Engineer: The target is a Knr4/Smi1-like domain-containing protein from Bacillota, possibly just one domain of it: MLNVDDIRERYNQLYPEDGVMENTLERIEDILQLKLPTDFRNIAKFYSGGLLGGISCFAFTHEHITPNIVDETLRLRTSINLPSNFVVLAEPPNSLIIMDTQNPPSIIWCDATDTKRISTMTFISPPTLWETFFDFFTKLVEDEEEEQLEE

The starting design is a 91-residue minibinder: DLYEEGKAIIASLGLTVDELKELMKIIRKMIKFAKKKFEKAEDDGDDDELEKYFSLFLFLKRTLTIVHDVKFELEAGGKSKRQMYLERQAQ

Predicted starting complex, target first:
Amino acid sequence: MLNVDDIRERYNQLYPEDGVMENTLERIEDILQLKLPTDFRNIAKFYSGGLLGGISCFAFTHEHITPNIVDETLRLRTSINLPSNFVVLAEPPNSLIIMDTQNPPSIIWCDATDTKRISTMTFISPPTLWETFFDFFTKLVEDEEEEQLEE
Amino acid sequence: DLYEEGKAIIASLGLTVDELKELMKIIRKMIKFAKKKFEKAEDDGDDDELEKYFSLFLFLKRTLTIVHDVKFELEAGGKSKRQMYLERQAQ
Repeated sequence: MLNVDDIRERYNQLYPEDGVMENTLERIEDILQLKLPTDFRNIAKFYSGGLLGGISCFAFTHEHITPNIVDETLRLRTSINLPSNFVVLAEPPNSLIIMDTQNPPSIIWCDATDTKRISTMTFISPPTLWETFFDFFTKLVEDEEEEQLEE
Repeated sequence: DLYEEGKAIIASLGLTVDELKELMKIIRKMIKFAKKKFEKAEDDGDDDELEKYFSLFLFLKRTLTIVHDVKFELEAGGKSKRQMYLERQAQ
């Protein structure tokens, strides 16, 4: 079973570490009025968004870099009534990846046609799910490793 | 938005999927170069070199994202990123 230190080392084989400071995470929590999961906080120490395994997560910050998880979460709270326990992680073409900070499964990847159905969890197309952010991140690292080998 | 402008510029070049794949390989090699220089700067305690090569890395990673997304749009034929992901997992 992998742990955060193992996945951190694998990530650093691919890219320089580009995490954020604890104060940045605290500001994100304050602005969004939620608590980030522990595994997200641990990974945020060395990864703060950007392309990995074909997915480009928004920057883990509240300022200076756009798009970022704060701005995009606030936007979707307004535009699709996204419940306040979710963080928007990425908007890959015609889809959305969000993190439920309170309830597993923590990571939900749904099609764009289902985004207004998130609040009721009444998806027409079954979403792709991960139990934790750590599981999701591990999959991204695995996919990136595979892509770089195929090149 | 720099992302959208960059995407439009790259798309306007009319590159094929294969050419975009080659461009991605080149950008990844440049990222590995920046990583090696960053690591040497860390070892040397050279803060100016550290900032220089980390900034280069961030620029290259953003460029890689843009090229990847242009390539995806040519390959996908209207399918979503999630649909393409699920198809790969089924193989």

How does it sit on the target?

Analyst: The structures and binding effects here are all computed, so experiments might show something different. The binder's second helix lies against target Tyr15 and Pro16 and reaches an acidic patch formed by Glu144, Glu147 and Glu151. Its third helix crosses target loops bearing Asp18, Leu51 and Pro93, and its fourth meets the target strand carrying Trp109 and Asp111.

Engineer: Is K61V something I'd regret ordering?

Analyst: Probably; predicted binding gets worse. Binder Lys61, in the third helix, forms a salt bridge with target Asp18, hydrogen-bonds to Tyr11 and the Gly49 backbone, and rests against Gly50. Valine is short and uncharged and holds none of these contacts, which likely explains the loss. The start remains the working design.

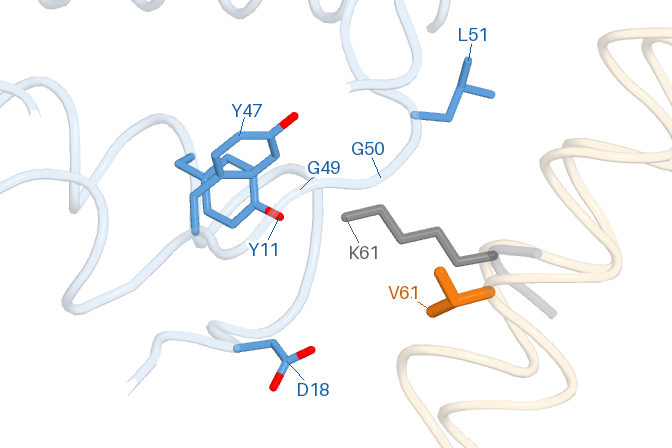
K61V, with the old side chain in gray, the new one in orange, and target residues including Tyr11, Asp18 and Gly49 in blue. In every panel, a dashed line is a polar contact in that particular model; the discussion ignores those that don't recur across predictions.

Engineer: Could F54H boost affinity for the target?

Analyst: No, predicted binding stays level. In the binder's third helix, Phe54 lies against target Pro16 and Asp18, whereas histidine hydrogen-bonds to the backbone of target Glu17. The polar contact may offset the lost packing. Phe54 stays.

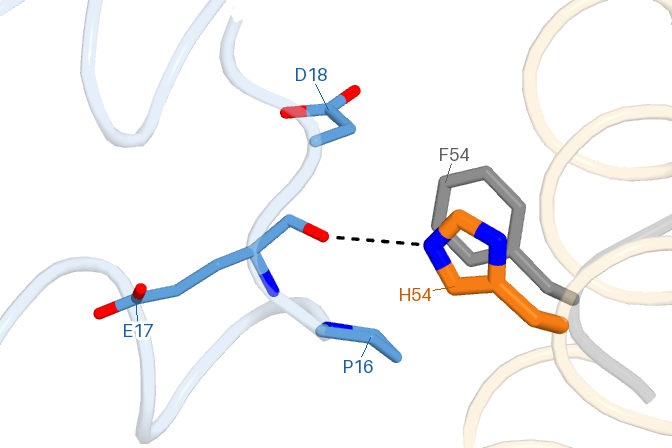
F54H beside target Pro16, Glu17 and Asp18.

Engineer: What's the verdict on K25M?

Analyst: Neutral, with computed binding unchanged. Binder Lys25, in the second helix, leans on target Glu151 without forming a salt bridge, and methionine does the same. The positive charge seems to contribute little, though the working design keeps it.

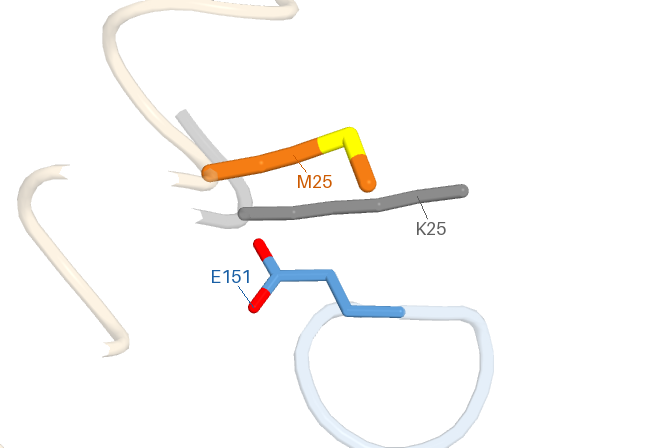
K25M beside target Glu151.

Engineer: Does F38Y weaken binding?

Analyst: No, modelled binding looks unaffected. Phe38, in the binder's second helix, only grazes target Pro16. Tyrosine, the same ring with an added hydroxyl, makes fuller contact with that proline, but brings no evident benefit and is left out.

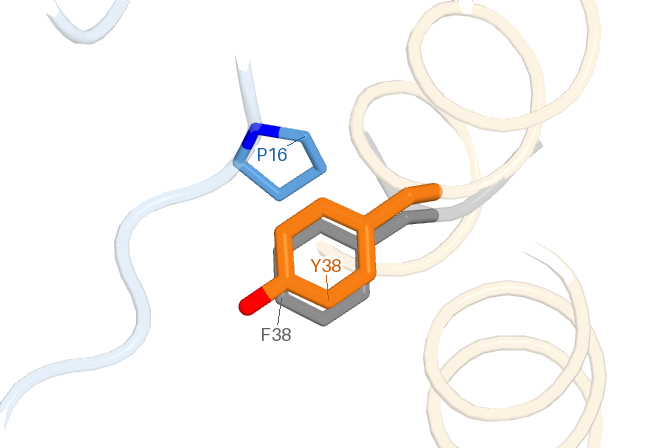
F38Y near target Pro16.

Engineer: Does L86R make the binder bind better?

Analyst: No, binding is predicted to stay about the same. At this position in the binder's fourth helix, leucine and arginine both merely brush target Thr128. The new charge finds no steady partner, so Leu86 remains.

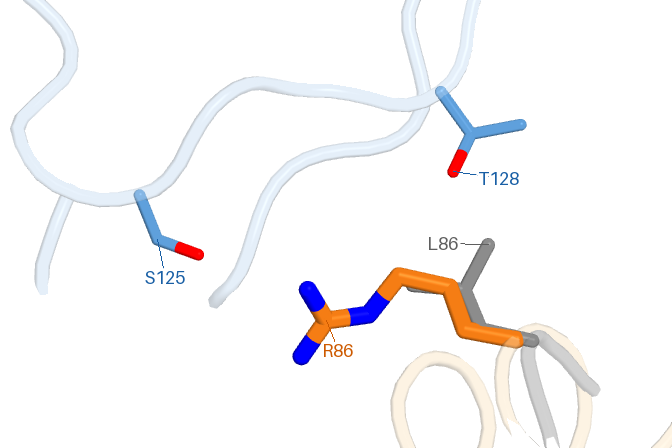
L86R near target Ser125 and Thr128.

Engineer: Would I regret ordering F57N?

Analyst: Not really; predicted binding is unchanged. Binder Phe57, in the third helix, covers target Tyr15, Pro16 and Asp18, while the smaller, polar asparagine keeps only Pro16. Binder Ile31 and Leu64 pick up contacts with target Pro16 and Tyr15 respectively, which may compensate. Phe57 is retained.

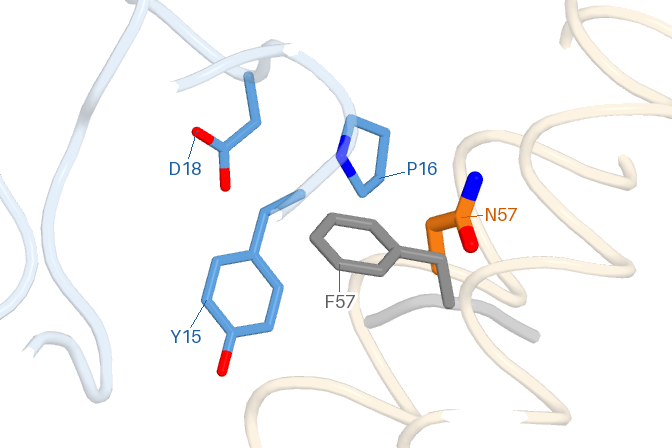
F57N with target Tyr15, Pro16 and Asp18.

Engineer: Could D1S boost affinity?

Analyst: Yes, it is expected to boost binding. Neither aspartate nor serine at the binder's N-terminus has a lasting contact with the target, so the contacts don't explain the gain. D1S joins the working design.

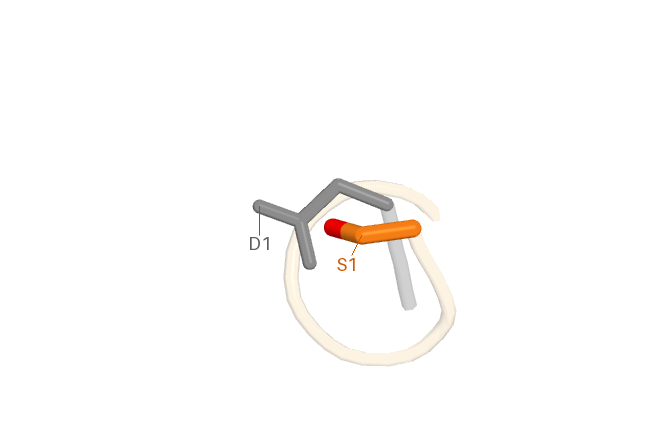
D1S, with no target residue close enough to be drawn.

Engineer: What's the verdict on T65Q?

Analyst: Neutral; modelled binding holds steady. Thr65, in the binder's third helix, sits at the edge of contact with target Leu51 and Ser56. The longer glutamine hydrogen-bonds to target Ser56 and the Cys57 backbone. Meanwhile binder Lys81 loses its bond to target Gly54 and its contact with Ile55, so gains and losses may cancel. Thr65 stays.

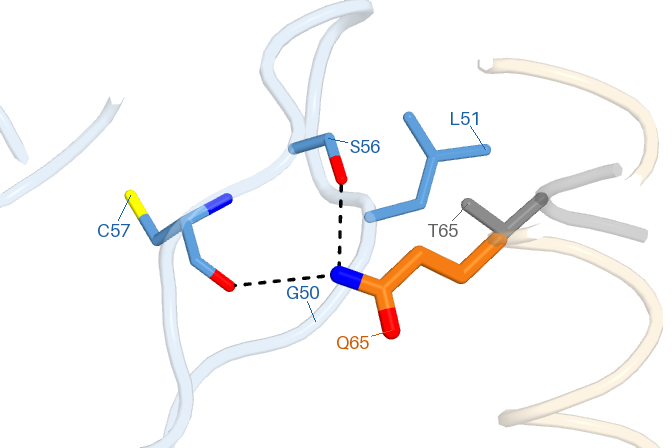
T65Q with target Leu51, Ser56 and Cys57.

Engineer: Does Y85R weaken binding?

Analyst: No, it looks unaffected in the predictions. Binder Tyr85, in the fourth helix, rests on target Trp109 and Lys139. Arginine keeps only the tryptophan contact, and binder Gln89 loses its hydrogen bond to target Lys139. New bonds from the third helix to the target's backbone may make up the difference. Tyr85 is kept.

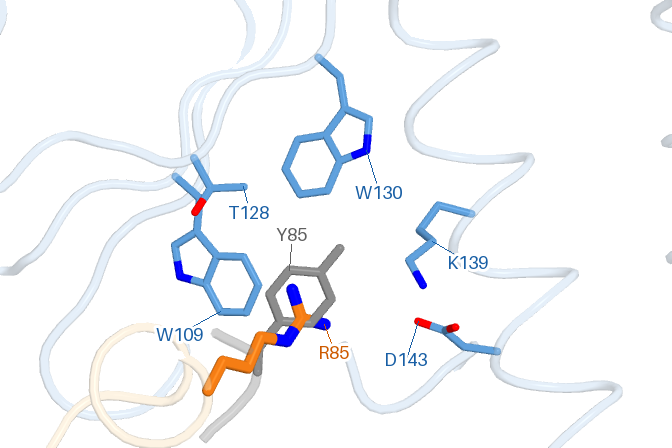
Y85R with target Trp109, Trp130 and Lys139.

Engineer: Quick question: does F38I improve binding?

Analyst: Yes, computed binding goes up. In the working design, Phe38 has no stable target contact, whereas isoleucine settles against target Pro16. Binder Lys32 also gains a hydrogen bond to the backbone of target Gln13. Tyrosine reaches the same proline without benefit, so the compact, branched shape may matter more than contact alone. F38I is carried forward with D1S.

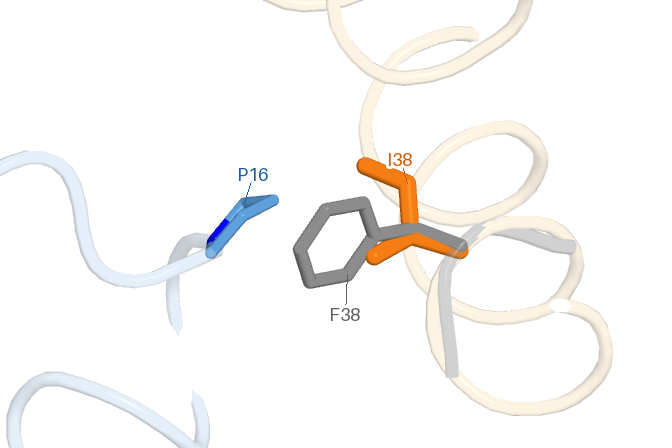
F38I near target Pro16.

Engineer: Is F57M an order I'd regret?

Analyst: Probably; binding is predicted to worsen. Binder Phe57 now touches target Pro16 and Asp18, and methionine retains only Pro16. Binder Lys35 also loses its bond to the backbone of target Asn12 and its contacts with Gln13 and Tyr15. Since asparagine is tolerated here in the starting design, losing the ring cannot be the whole story, and the disturbance around Lys35 may contribute. Phe57 stays.

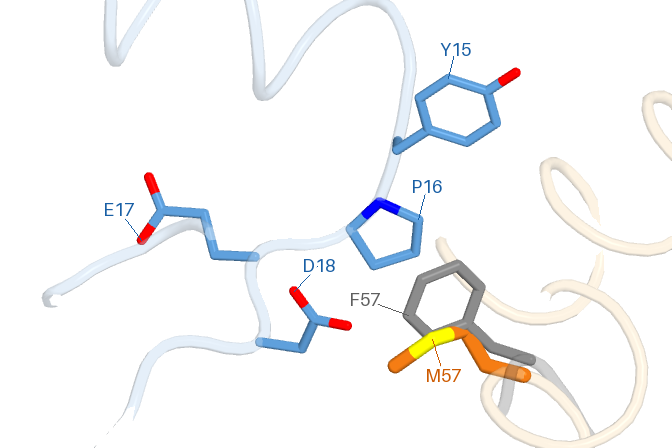
F57M with target Tyr15, Pro16, Glu17 and Asp18.

Engineer: Could I31Y boost affinity?

Analyst: No, it is expected to reduce binding sharply. Ile31, in the binder's second helix, sits against target Tyr15. Tyrosine preserves that contact and adds a hydrogen bond to target Gln148, but binder Lys32 and Lys35 both lose hold of target Gln13. The bulky ring may shift the helix, at a cost well beyond what the new bond repays. Ile31 remains.

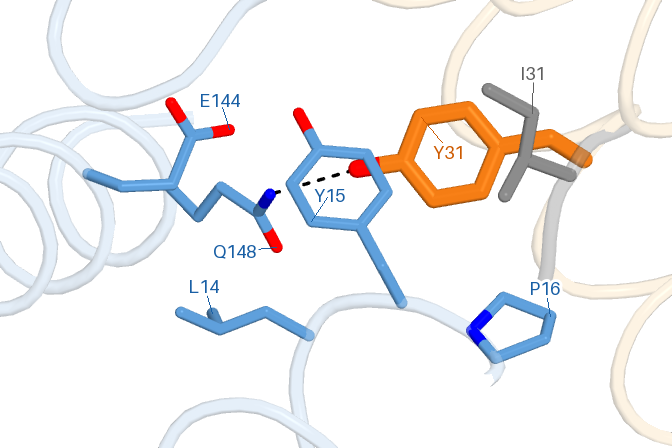
I31Y with target Tyr15, Glu144 and Gln148.

Engineer: What's the verdict on K81A?

Analyst: Strongly favourable: predicted binding improves by a large margin. Lys81, at the start of the binder's fourth helix, hydrogen-bonds to the backbone of target Gly54 and lies along Gly54, Ile55, Pro92 and Trp109. Alanine gives up most of that and nestles against target Pro92 and Pro93, preserving the backbone-to-backbone bond with Pro93.

Binder Thr65 and His68 gain bonds to the backbones of target Leu51 and Gly54 respectively, and binder Tyr3 meets target Pro67. A small side chain plausibly lets the surrounding surfaces fit together better. K81A enters the working design.

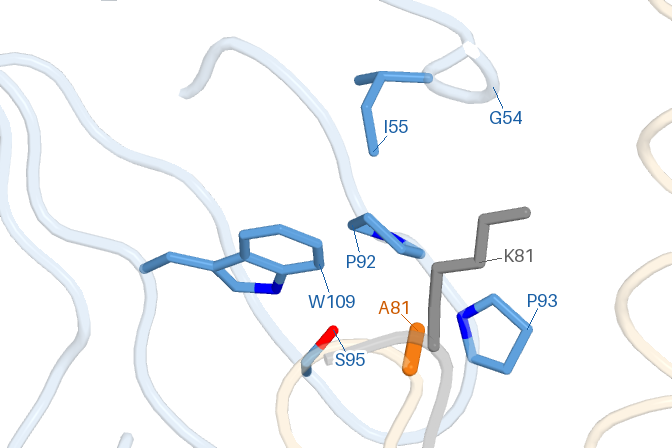
K81A with target Gly54, Pro92, Pro93 and Trp109.

Engineer: Does T65L weaken binding?

Analyst: No, computed binding looks unaffected. Binder Thr65 now hydrogen-bonds to the backbone of target Leu51. Leucine has no hydroxyl for that bond and instead presses against target Gly50 and Ser56, apparently an even exchange. Threonine is retained.

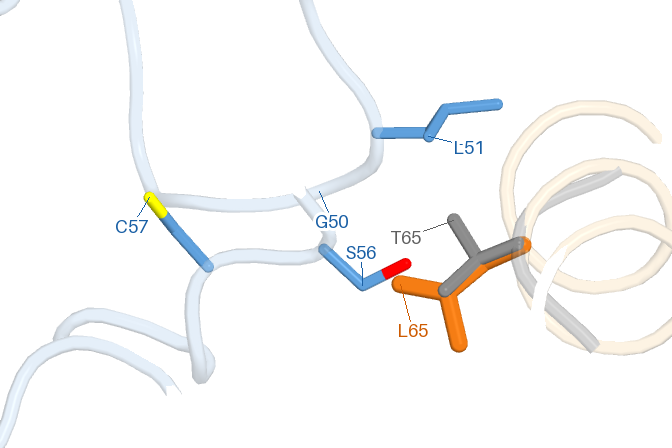
T65L with target Gly50, Leu51 and Ser56.

Engineer: Does G78L make it bind better?

Analyst: No, modelled binding stays about the same. Binder Gly78, in the loop before the fourth helix, hydrogen-bonds to target Asn94 through its backbone. Leucine makes the same bond, which may be why the side chain matters little. Gly78 stays.

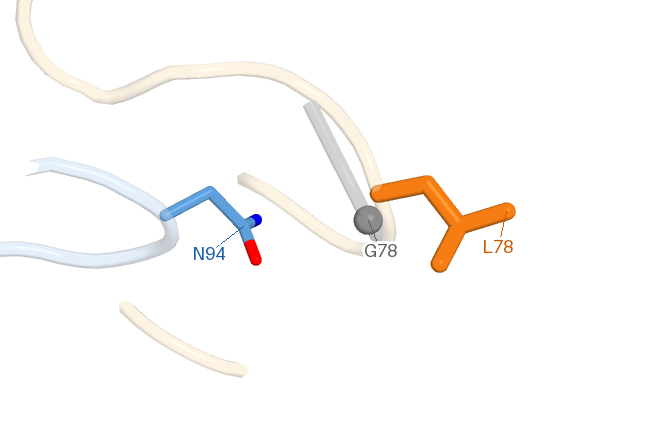
G78L beside target Asn94.

Engineer: Would I regret ordering R28K, binding-wise?

Analyst: Not really; no change is predicted. Arg28, in the binder's second helix, forms salt bridges with target Glu144, Glu147 and Glu151 and touches Gln148. Lysine drops the glutamine contact but keeps the bridges, suggesting that positive charge is what this patch favours. Arg28 remains.

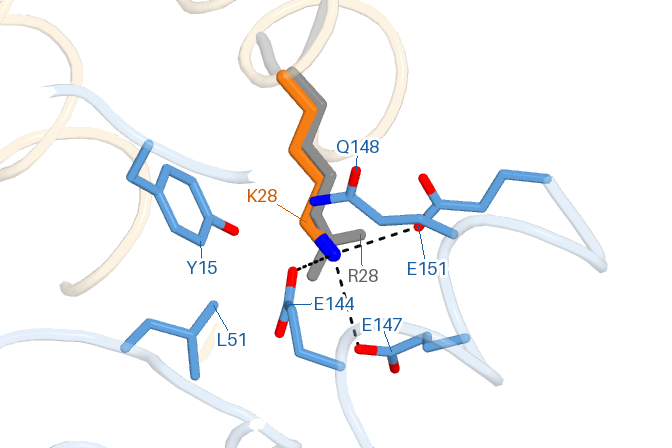
R28K with target Glu144, Glu147, Gln148 and Glu151.

Engineer: Could Y85F boost affinity?

Analyst: No, binding is expected to stay level. Binder Tyr85 now lies against target Trp109, Trp130 and Lys139, and phenylalanine covers the same residues. The hydroxyl appears dispensable, but the working design keeps tyrosine.

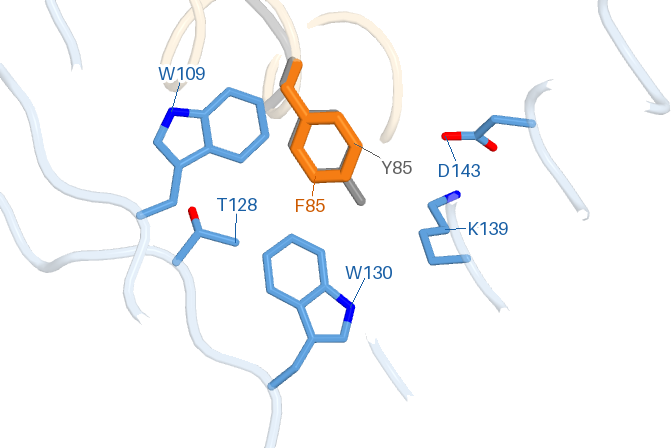
Y85F with target Trp109, Trp130 and Lys139.

Engineer: What's the verdict on A81M?

Analyst: Unfavourable, with weaker predicted binding. Like binder Ala81, methionine touches target Pro92 and Pro93 and makes the backbone bond. The losses lie nearby: binder Glu73 leaves target Pro93, and binder Tyr85 leaves target Trp130 and Lys139. Together with the lysine result, this suggests that a long side chain here hinders its neighbours' fit even when uncharged. Ala81 stays.

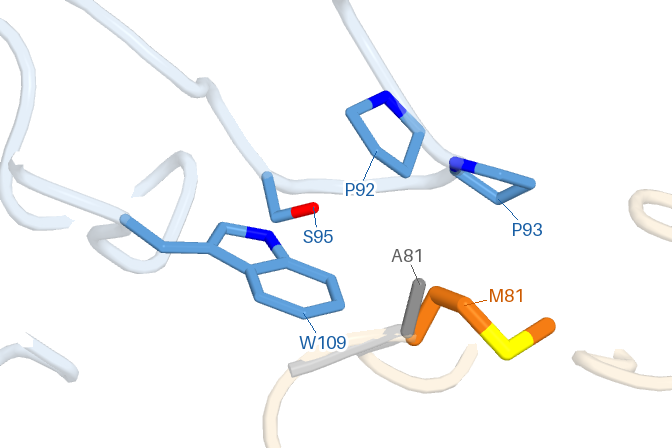
A81M with target Pro92, Pro93, Ser95 and Trp109.

Engineer: Which variant comes out best overall?

Analyst: The one carrying D1S/F38I/K81A, which is predicted to bind far better than the start and has a confidently modelled interface. Its sequence is: SLYEEGKAIIASLGLTVDELKELMKIIRKMIKFAKKKIEKAEDDGDDDELEKYFSLFLFLKRTLTIVHDVKFELEAGGKSARQMYLERQAQ

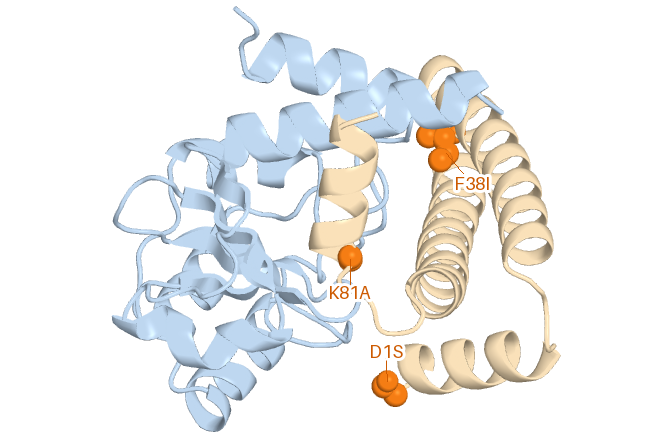
The whole final complex, with the target in pale blue, the binder in pale orange and the D1S/F38I/K81A side chains as orange spheres.

Engineer: So what does this target want from a binder?

Analyst: The predictions favour compact nonpolar side chains at particular spots: alanine at binder position 81, against target Pro92 and Pro93, and isoleucines at binder positions 31 and 38, against target Tyr15 and Pro16. They also prefer serine to aspartate at the binder's N-terminus, for reasons the contacts don't reveal.

The target's acidic groups suit long, positive partners. Binder Lys61 pairs with target Asp18, and either arginine or lysine at binder position 28 serves the glutamate patch. Binder Arg82 bridges to target Asp111, and binder His68 bonds to target Gly54 and Ser56, though no substitution tests either. Binder Phe57 and Tyr85 supply packing around target Pro16 and Trp109, but neither position strictly needs a ring. Binder positions 25, 54, 65, 78 and 86 tolerate the alternatives tried.

The predictions argue against a bulky ring at binder position 31 above all, and also against long side chains at 81, valine at 61 and methionine at 57. An added hydrogen bond alone is a poor guide, since a substitution's value seems to depend on how well the neighbouring contacts survive it.